The target is a VOC family protein from Bacteroidota, possibly a single domain of it, and the binder is a nanobody. The site lies mostly on the target's strands and loops. It is rich in aromatic residues (W40, F57, W89, F92 and W94), with charged ones such as D85 and K96 among them.

Target sequence: MKSIEVIMIPVKDRQKAKEFYLKLGYHVVIEASDPHGEPWIQMGLPEGEATISLAGFHAVVCETDNIEKEAQEFSAKGIQVGKIDDTPWGRFAWIKDLDGNGVCLHQKNS

Starting nanobody: QVQLVESGGGSVQAGGSLRLSCAASGKTSNIFLMGWFRQAPGKEREGVAALFLVSGRRYYADSVKGRFTVSLDNAKNTVYLQMNSLKPEDTALYYCAAATVEEDEDGGLGFKWYWGQGTQVTVSA

Predicted starting complex, target first:
């Protein structure tokens, strides 16, 4: 893994959490709300590329240069790595930690 | 668990513009990304553009860069594809797709894909 792209932070009330992070100096990167559903809220800091996602579960999304090699290395250490999902916008594999938190490997397209 | 409803397709002359919409409903809080695919007759389906909802990052196929823009409606769980400077080569059936993060059969995490019905875009010379 090279870097953290996204930190997904579980929150109980996305609107209240947004207001809290605004006081910390975060700015809104994405916000959408359905009056009948939960809002999509992503926030960032002025000088960083990583973002936080106000989500329903805790996860980190990490960049990798070689998802197959890392998945094999982790499996050899006894880590269960999910299936590699190939998309036009990169390759993804999910890992659960001991507490059920997510770790996502993201290999960008070359 | 997620339903996607597309609209905005139609016929236009080359050089024209169209805006496609994809409204997401249901269990939308787990959507990781929403994207647009297209399939022309006799061709394989290709990715056109995507919005990673978890990061705000946008991705485009080389063939549409500078002409197409993906965006989000702040008041709705709706993603748009603005298509400008349309060419006959853009003629295709356009699909909205969403990837959610869900548990798989083995208890691990993975993407589950949801698809819209498709909307036709026809660009005449």

All structures and binding outcomes here come from computation, and none has been measured. Residues are numbered sequentially along each chain, without an antibody numbering scheme. Every substitution is in the nanobody, and each mutant is built on and compared with the reference, the best design so far.

What does N30->D + L33->S + L51->F + G108->A do to the starting design? It is predicted to weaken binding. The nanobody's L33 in CDR1 rests against target W89, and its L51 in CDR2 against target I30, but neither replacement finds a steady partner. The binder's T28 also lets go of target W40. Lost hydrophobic contact is a plausible cause, though no single substitution can be blamed.

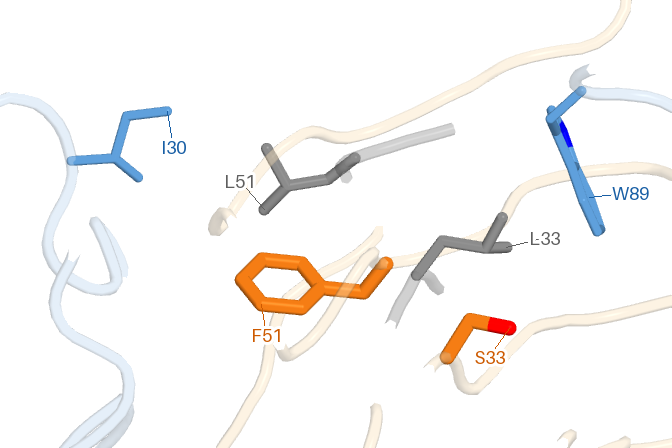
L33->S and L51->F near target I30 and W89, with old side chains in gray, new ones in orange and target residues in blue. Only one of the repeated predictions is pictured each time, with dashes for its possible hydrogen bonds; the discussion ignores those that don't recur across predictions.

How does L53->F + G56->K + Y59->I + D106->S fare? This mutant is expected to be a weaker binder. In CDR2, F53 keeps the leucine's contact with target W40 but drops its backbone hydrogen bond to Q42. The new lysine bonds to the target backbone at L45 and G48, and the serine to target Q80. These gains apparently fail to offset the losses, which include CDR1's hydrogen bonds to target E38 and W40.

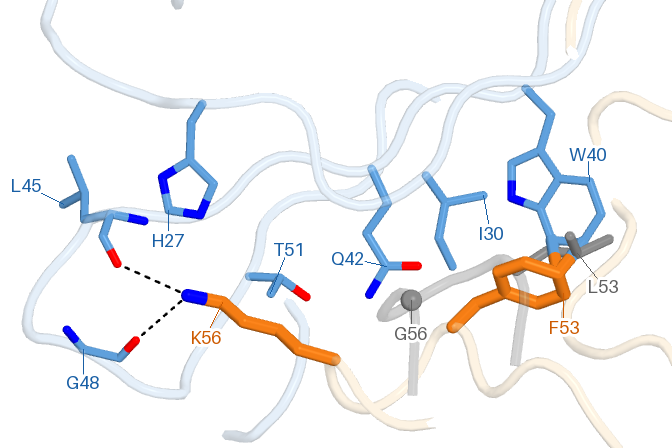
G56->K and L53->F with target W40, Q42, L45 and G48.

What about V101->P, in CDR3? Computed binding goes up, and the mutant becomes the reference. Proline sits against target F57 and W94 just as valine does, while the binder's N30 gains a hydrogen bond to the backbone of target G56. Since proline restricts the backbone, it may help hold the loop in a shape that suits these rings.

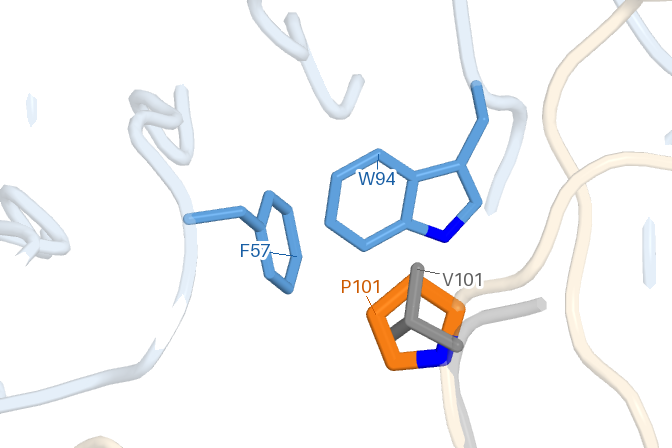
V101->P beside target F57 and W94.

What happens with F32->E? It is expected to reduce affinity sharply. The phenylalanine in CDR1 nestles among target V61, F92 and W94, and with glutamate the complex can no longer be modelled reliably. Burying a carboxylate in such an oily pocket would mean stripping away its water with little in return.

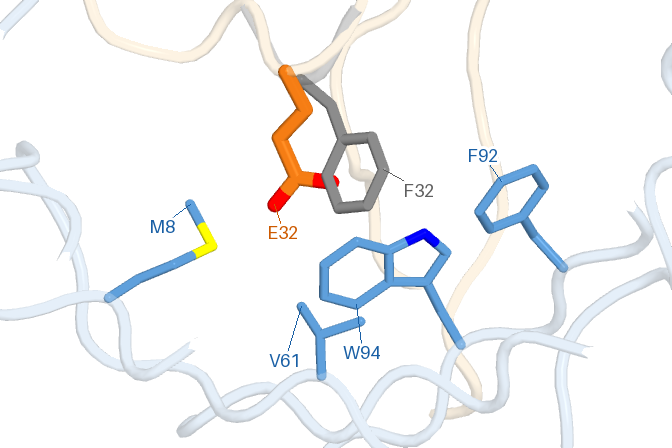
F32->E, laid onto the reference's pose, with target M8, V61, F92 and W94.

And G26->K + L53->A + S55->P + D106->G? Together they are predicted to weaken binding. Alanine at CDR2 position 53 only grazes target W40, which the leucine contacts properly, and the other new residues add no firm contact. The binder's A24 and T28 leave W40 too, so a looser hold on that tryptophan may be the cost.

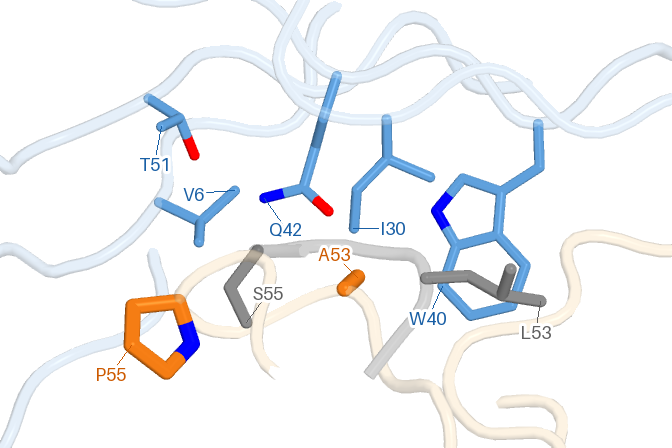
L53->A and S55->P with target V6, W40, Q42 and T51.

What does N30->I do in CDR1? Computed binding goes down. The asparagine hydrogen-bonds to the backbone of target G56 and leans on F57, whereas isoleucine turns to target M8 and A55. Its side chain cannot make that bond, and the neighboring binder residue S29 loses one to target R14. In this pose, the new hydrophobic contacts seem a poor trade.

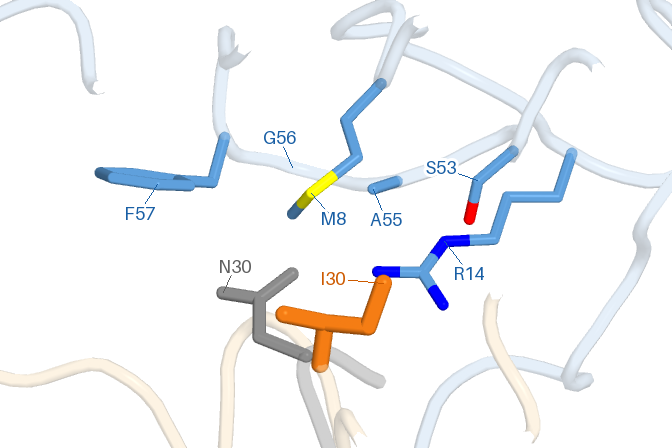
N30->I with target M8, R14, A55, G56 and F57.

How does F111->L compare? The mutant is expected to be a much weaker binder. Leucine at this CDR3 position reaches the same target residues as phenylalanine, D85, F92 and W94, so the contacts alone do not explain the size of the drop. A broad, flat ring may fit that aromatic surface more closely than a smaller branched chain.

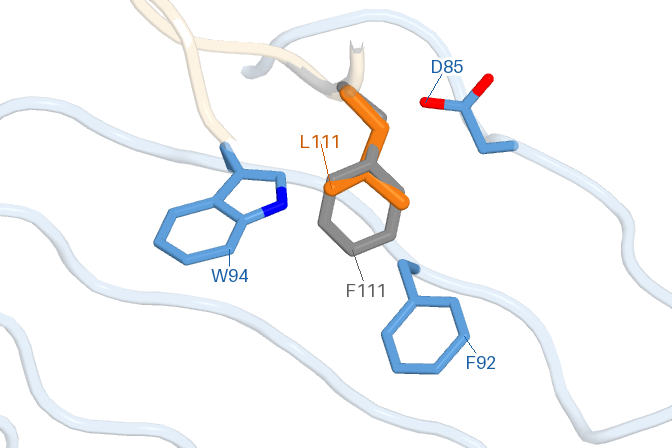
F111->L against target D85, F92 and W94.

What comes of M34->Q? It is expected to reduce affinity. The methionine in CDR1 lies against target W40, while glutamine makes no lasting contact. The two are similar in length, which suggests that methionine's nonpolar character is what suits the indole ring.

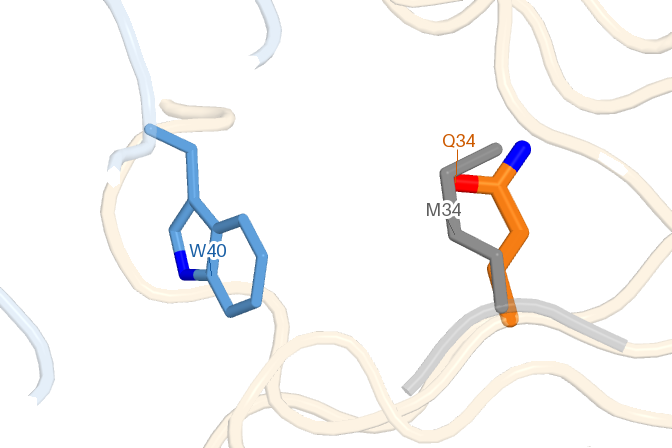
M34->Q beside target W40.

What is the effect of V54->H, in CDR2? Binding is predicted to weaken. Valine touches target V6 and M8, while histidine keeps V6 and trades M8 for V61. The backbone hydrogen bond moves from target T51 to Q42, and the binder's S29 loses its bonds to target R14 and E38. The larger, more polar ring may disturb how the loops sit.

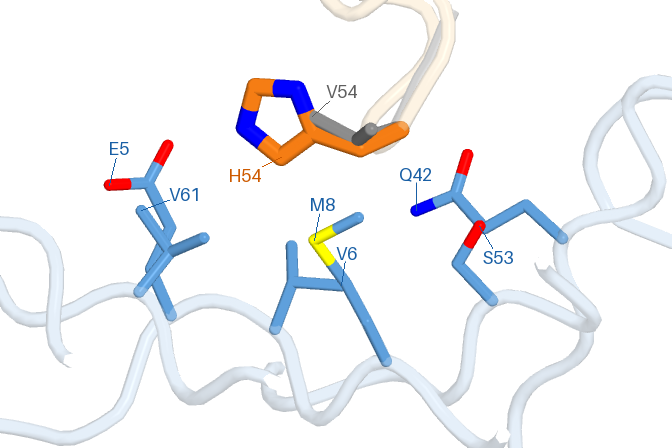
V54->H with target V6, M8, Q42 and V61.

And V54->G at the same position? Computed binding goes down steeply. Glycine makes backbone hydrogen bonds to target Q42 and T51, but has no side chain to cover V6 and M8, and it makes the loop more flexible. Taken with the histidine, this points to a compact hydrophobic residue as the better fit.

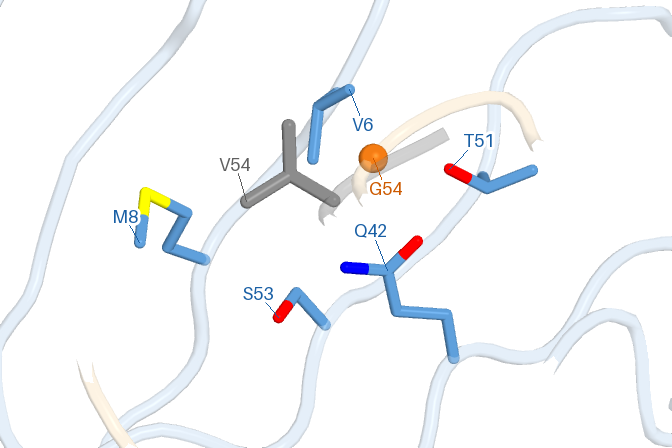
V54->G with target V6, M8, Q42 and T51.

What does G35->I bring? It is predicted to strengthen binding, and it joins P101 in the reference. The glycine at the end of CDR1 only brushes target W89, whereas isoleucine makes contact with T87. Nearby, the binder's I31 gains target W40, F32 gains M8 and N30 bonds to R14, although L33 and F37 lose W89. The added bulk probably fills spare room and reseats the loop.

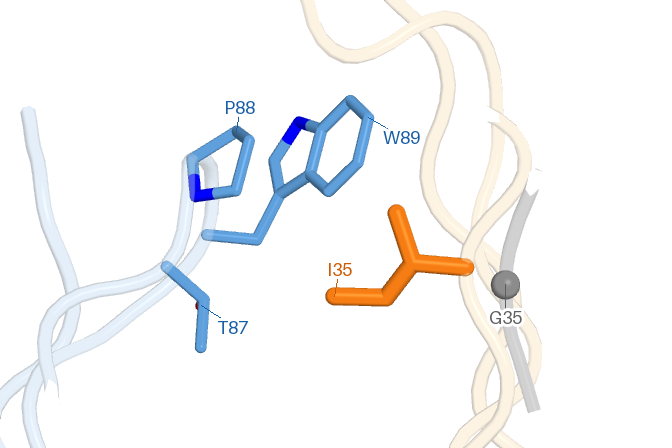
G35->I near target T87, P88 and W89.

How does N30->I behave with I35 in place? It is again expected to reduce affinity. The asparagine now hydrogen-bonds to both target R14 and the backbone of G56, besides touching F57. Isoleucine keeps none of this and finds no stable substitute, so the pose appears to rely on the amide.

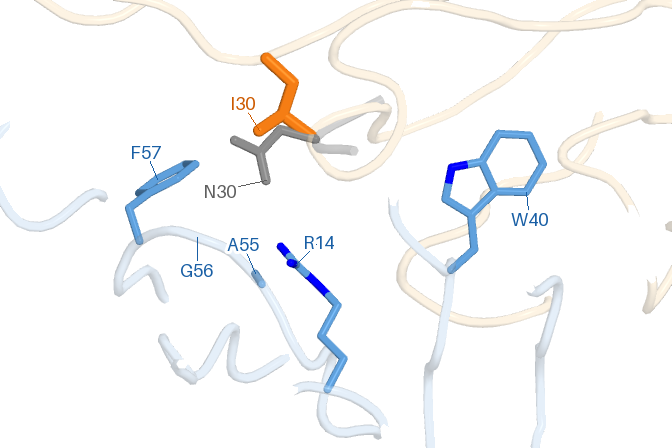
N30->I with target R14, A55, G56 and F57.

What about S29->D + N30->I + L53->R + S55->P? The mutant is expected to be a stronger binder, and the whole set is carried forward. The pose shifts. In CDR1, D29 forms a backbone-to-backbone hydrogen bond with target G56, and I30 settles against F57. In CDR2, P55 meets target E5, while R53 keeps the leucine's contact with W40, extends along M8 and A55, and hydrogen-bonds to target S53 and the backbone of L54, despite the like charge of R14 nearby.

Arginine's long stem and polar tip plausibly suit this mixed surface, and D29 may take over the asparagine's role at G56. No substitution can be credited alone, however. Both I30 and P55 appear in earlier mutants predicted to be weaker, so their value may depend on their neighbors and the pose.

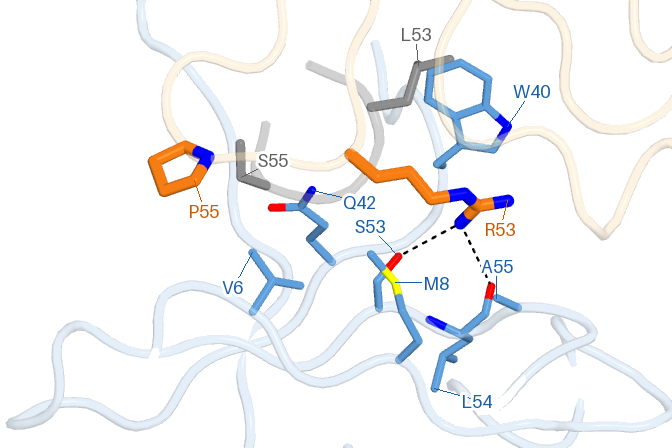
L53->R and S55->P with target M8, W40, S53, L54 and A55.

What does D106->N do? Computed binding stays about level, and the reference keeps its aspartate. This CDR3 residue only skims target Q80, and with asparagine it gains a backbone hydrogen bond there. Such a bond at the edge of the interface probably does little more than replace one to water.

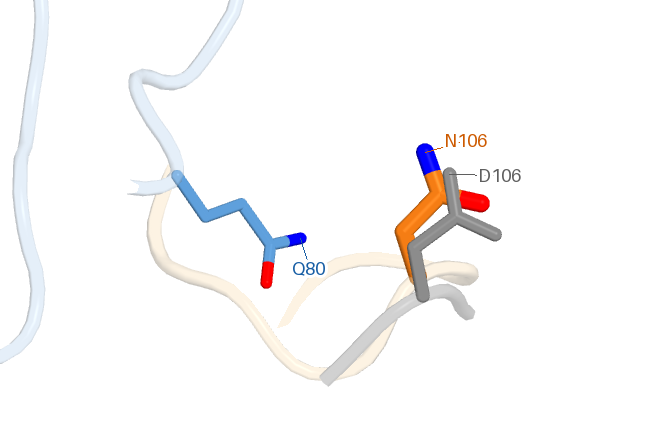
D106->N beside target Q80.

How does L33->K fare? It is predicted to weaken binding greatly. The leucine in CDR1 has only glancing contact with target W40, T87 and F92, yet the lysine mutant yields no trustworthy arrangement of the complex. A lightly contacting residue can still be enclosed, and a charge is likely costly in these largely nonpolar surroundings.

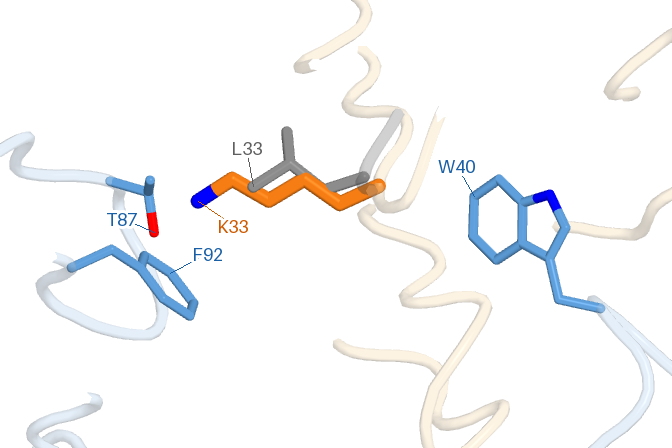
L33->K, laid onto the reference's pose, with target W40, T87 and F92.

What follows from F52->D + R53->L + R57->T + R58->T, all in CDR2? A far weaker binder is expected, and its position on the target is uncertain. Aspartate replaces a ring that lies against target T87, W89 and F92. Gone too are the side chains behind R53's hydrogen bonds and the salt bridges from R57 to target E31 and from R58 to target D34. Any of these losses could contribute.

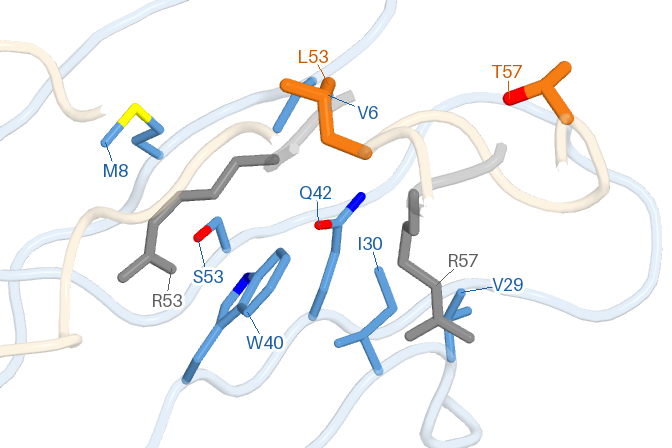
R53->L and R57->T with target M8, V29, W40, Q42 and S53.

And R57->W on its own? It is expected to leave affinity roughly unchanged, so arginine stays. Tryptophan gives up the salt bridge to target E31 and the hydrogen bond to the backbone of V29, but spreads over target V6, V29, Q42 and T51. The new packing seems to balance the lost polar contacts, which suggests that this salt bridge is replaceable.

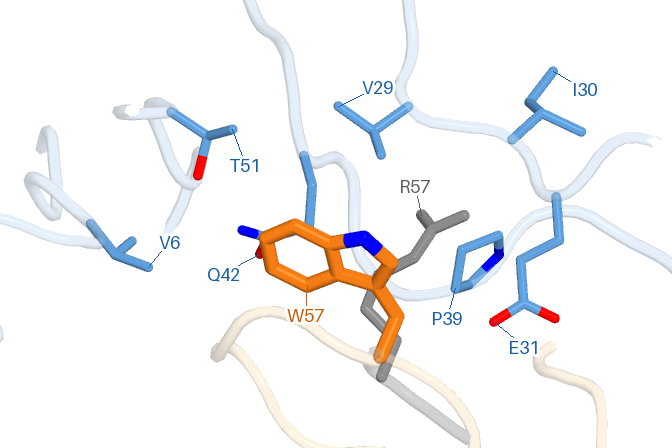
R57->W with target V6, V29, E31, Q42 and T51.

What does F32->M + Y59->R + G107->W + G108->N do? Computed binding falls a long way. Methionine touches the same target pocket as phenylalanine (M8, V61, F92 and W94), and R59 stays beside target W89. In CDR3, W107 reaches target Q80 but loses the glycine's backbone hydrogen bond to K96, and the binder's E103 loses its salt bridge to that lysine. Losing K96, a poorer pocket fit and the removal of flexible glycines could all play a part.

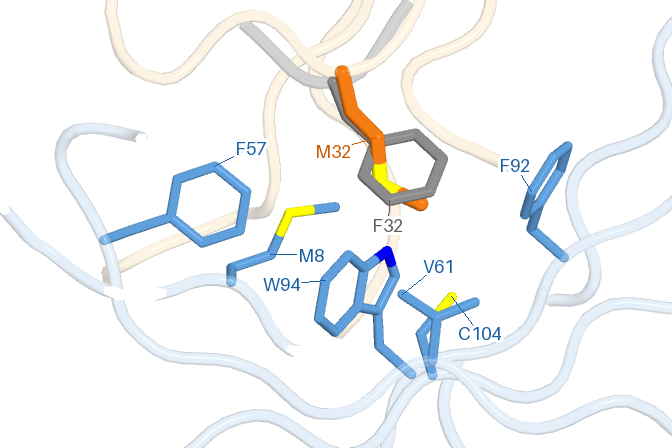
F32->M among target M8, V61, F92 and W94.

The best design overall carries S29->D + N30->I + G35->I + L53->R + S55->P + V101->P. It is expected to be a far stronger binder than the starting nanobody, and its interface is modelled with confidence.

Final nanobody: QVQLVESGGGSVQAGGSLRLSCAASGKTDIIFLMIWFRQAPGKEREGVAALFRVPGRRYYADSVKGRFTVSLDNAKNTVYLQMNSLKPEDTALYYCAAATPEEDEDGGLGFKWYWGQGTQVTVSA

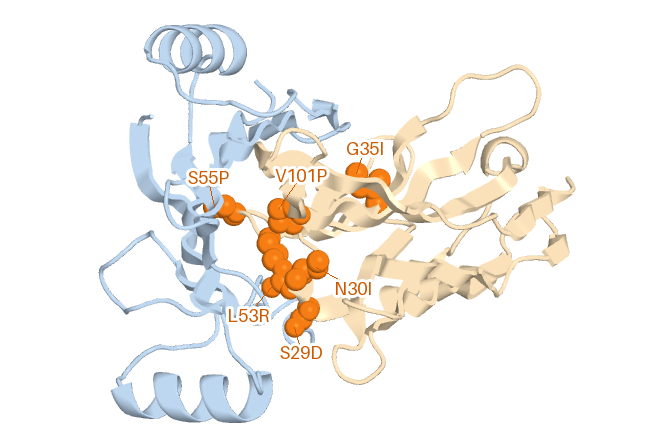
The whole final complex, with the target in pale blue, the binder in pale orange and the side chains that differ from the start as orange spheres.

For this target, the predictions favor a binder that covers the aromatic surface with well-fitted hydrophobic side chains. They prefer phenylalanine at binder positions 32 and 111, against target F92 and W94, along with methionine at 34 against W40, isoleucine at 35 against T87, proline at 101 against F57 and W94, and valine at 54. The binder's F52 and Y59 cover target W89, though neither is tested alone.

Around that core, the favored design has R53 reaching target S53 and L54, and E103 and G107 holding target K96. Position 30 does better as asparagine than as isoleucine in the earlier pose, and I30 is supported only in company with D29, R53 and P55. There is some freedom at 57 (arginine or tryptophan) and 106 (aspartate or asparagine). The predictions argue against glutamate at 32, lysine at 33, glutamine at 34, glycine or histidine at 54, leucine at 111, and stripping CDR2 of its phenylalanine and arginines together.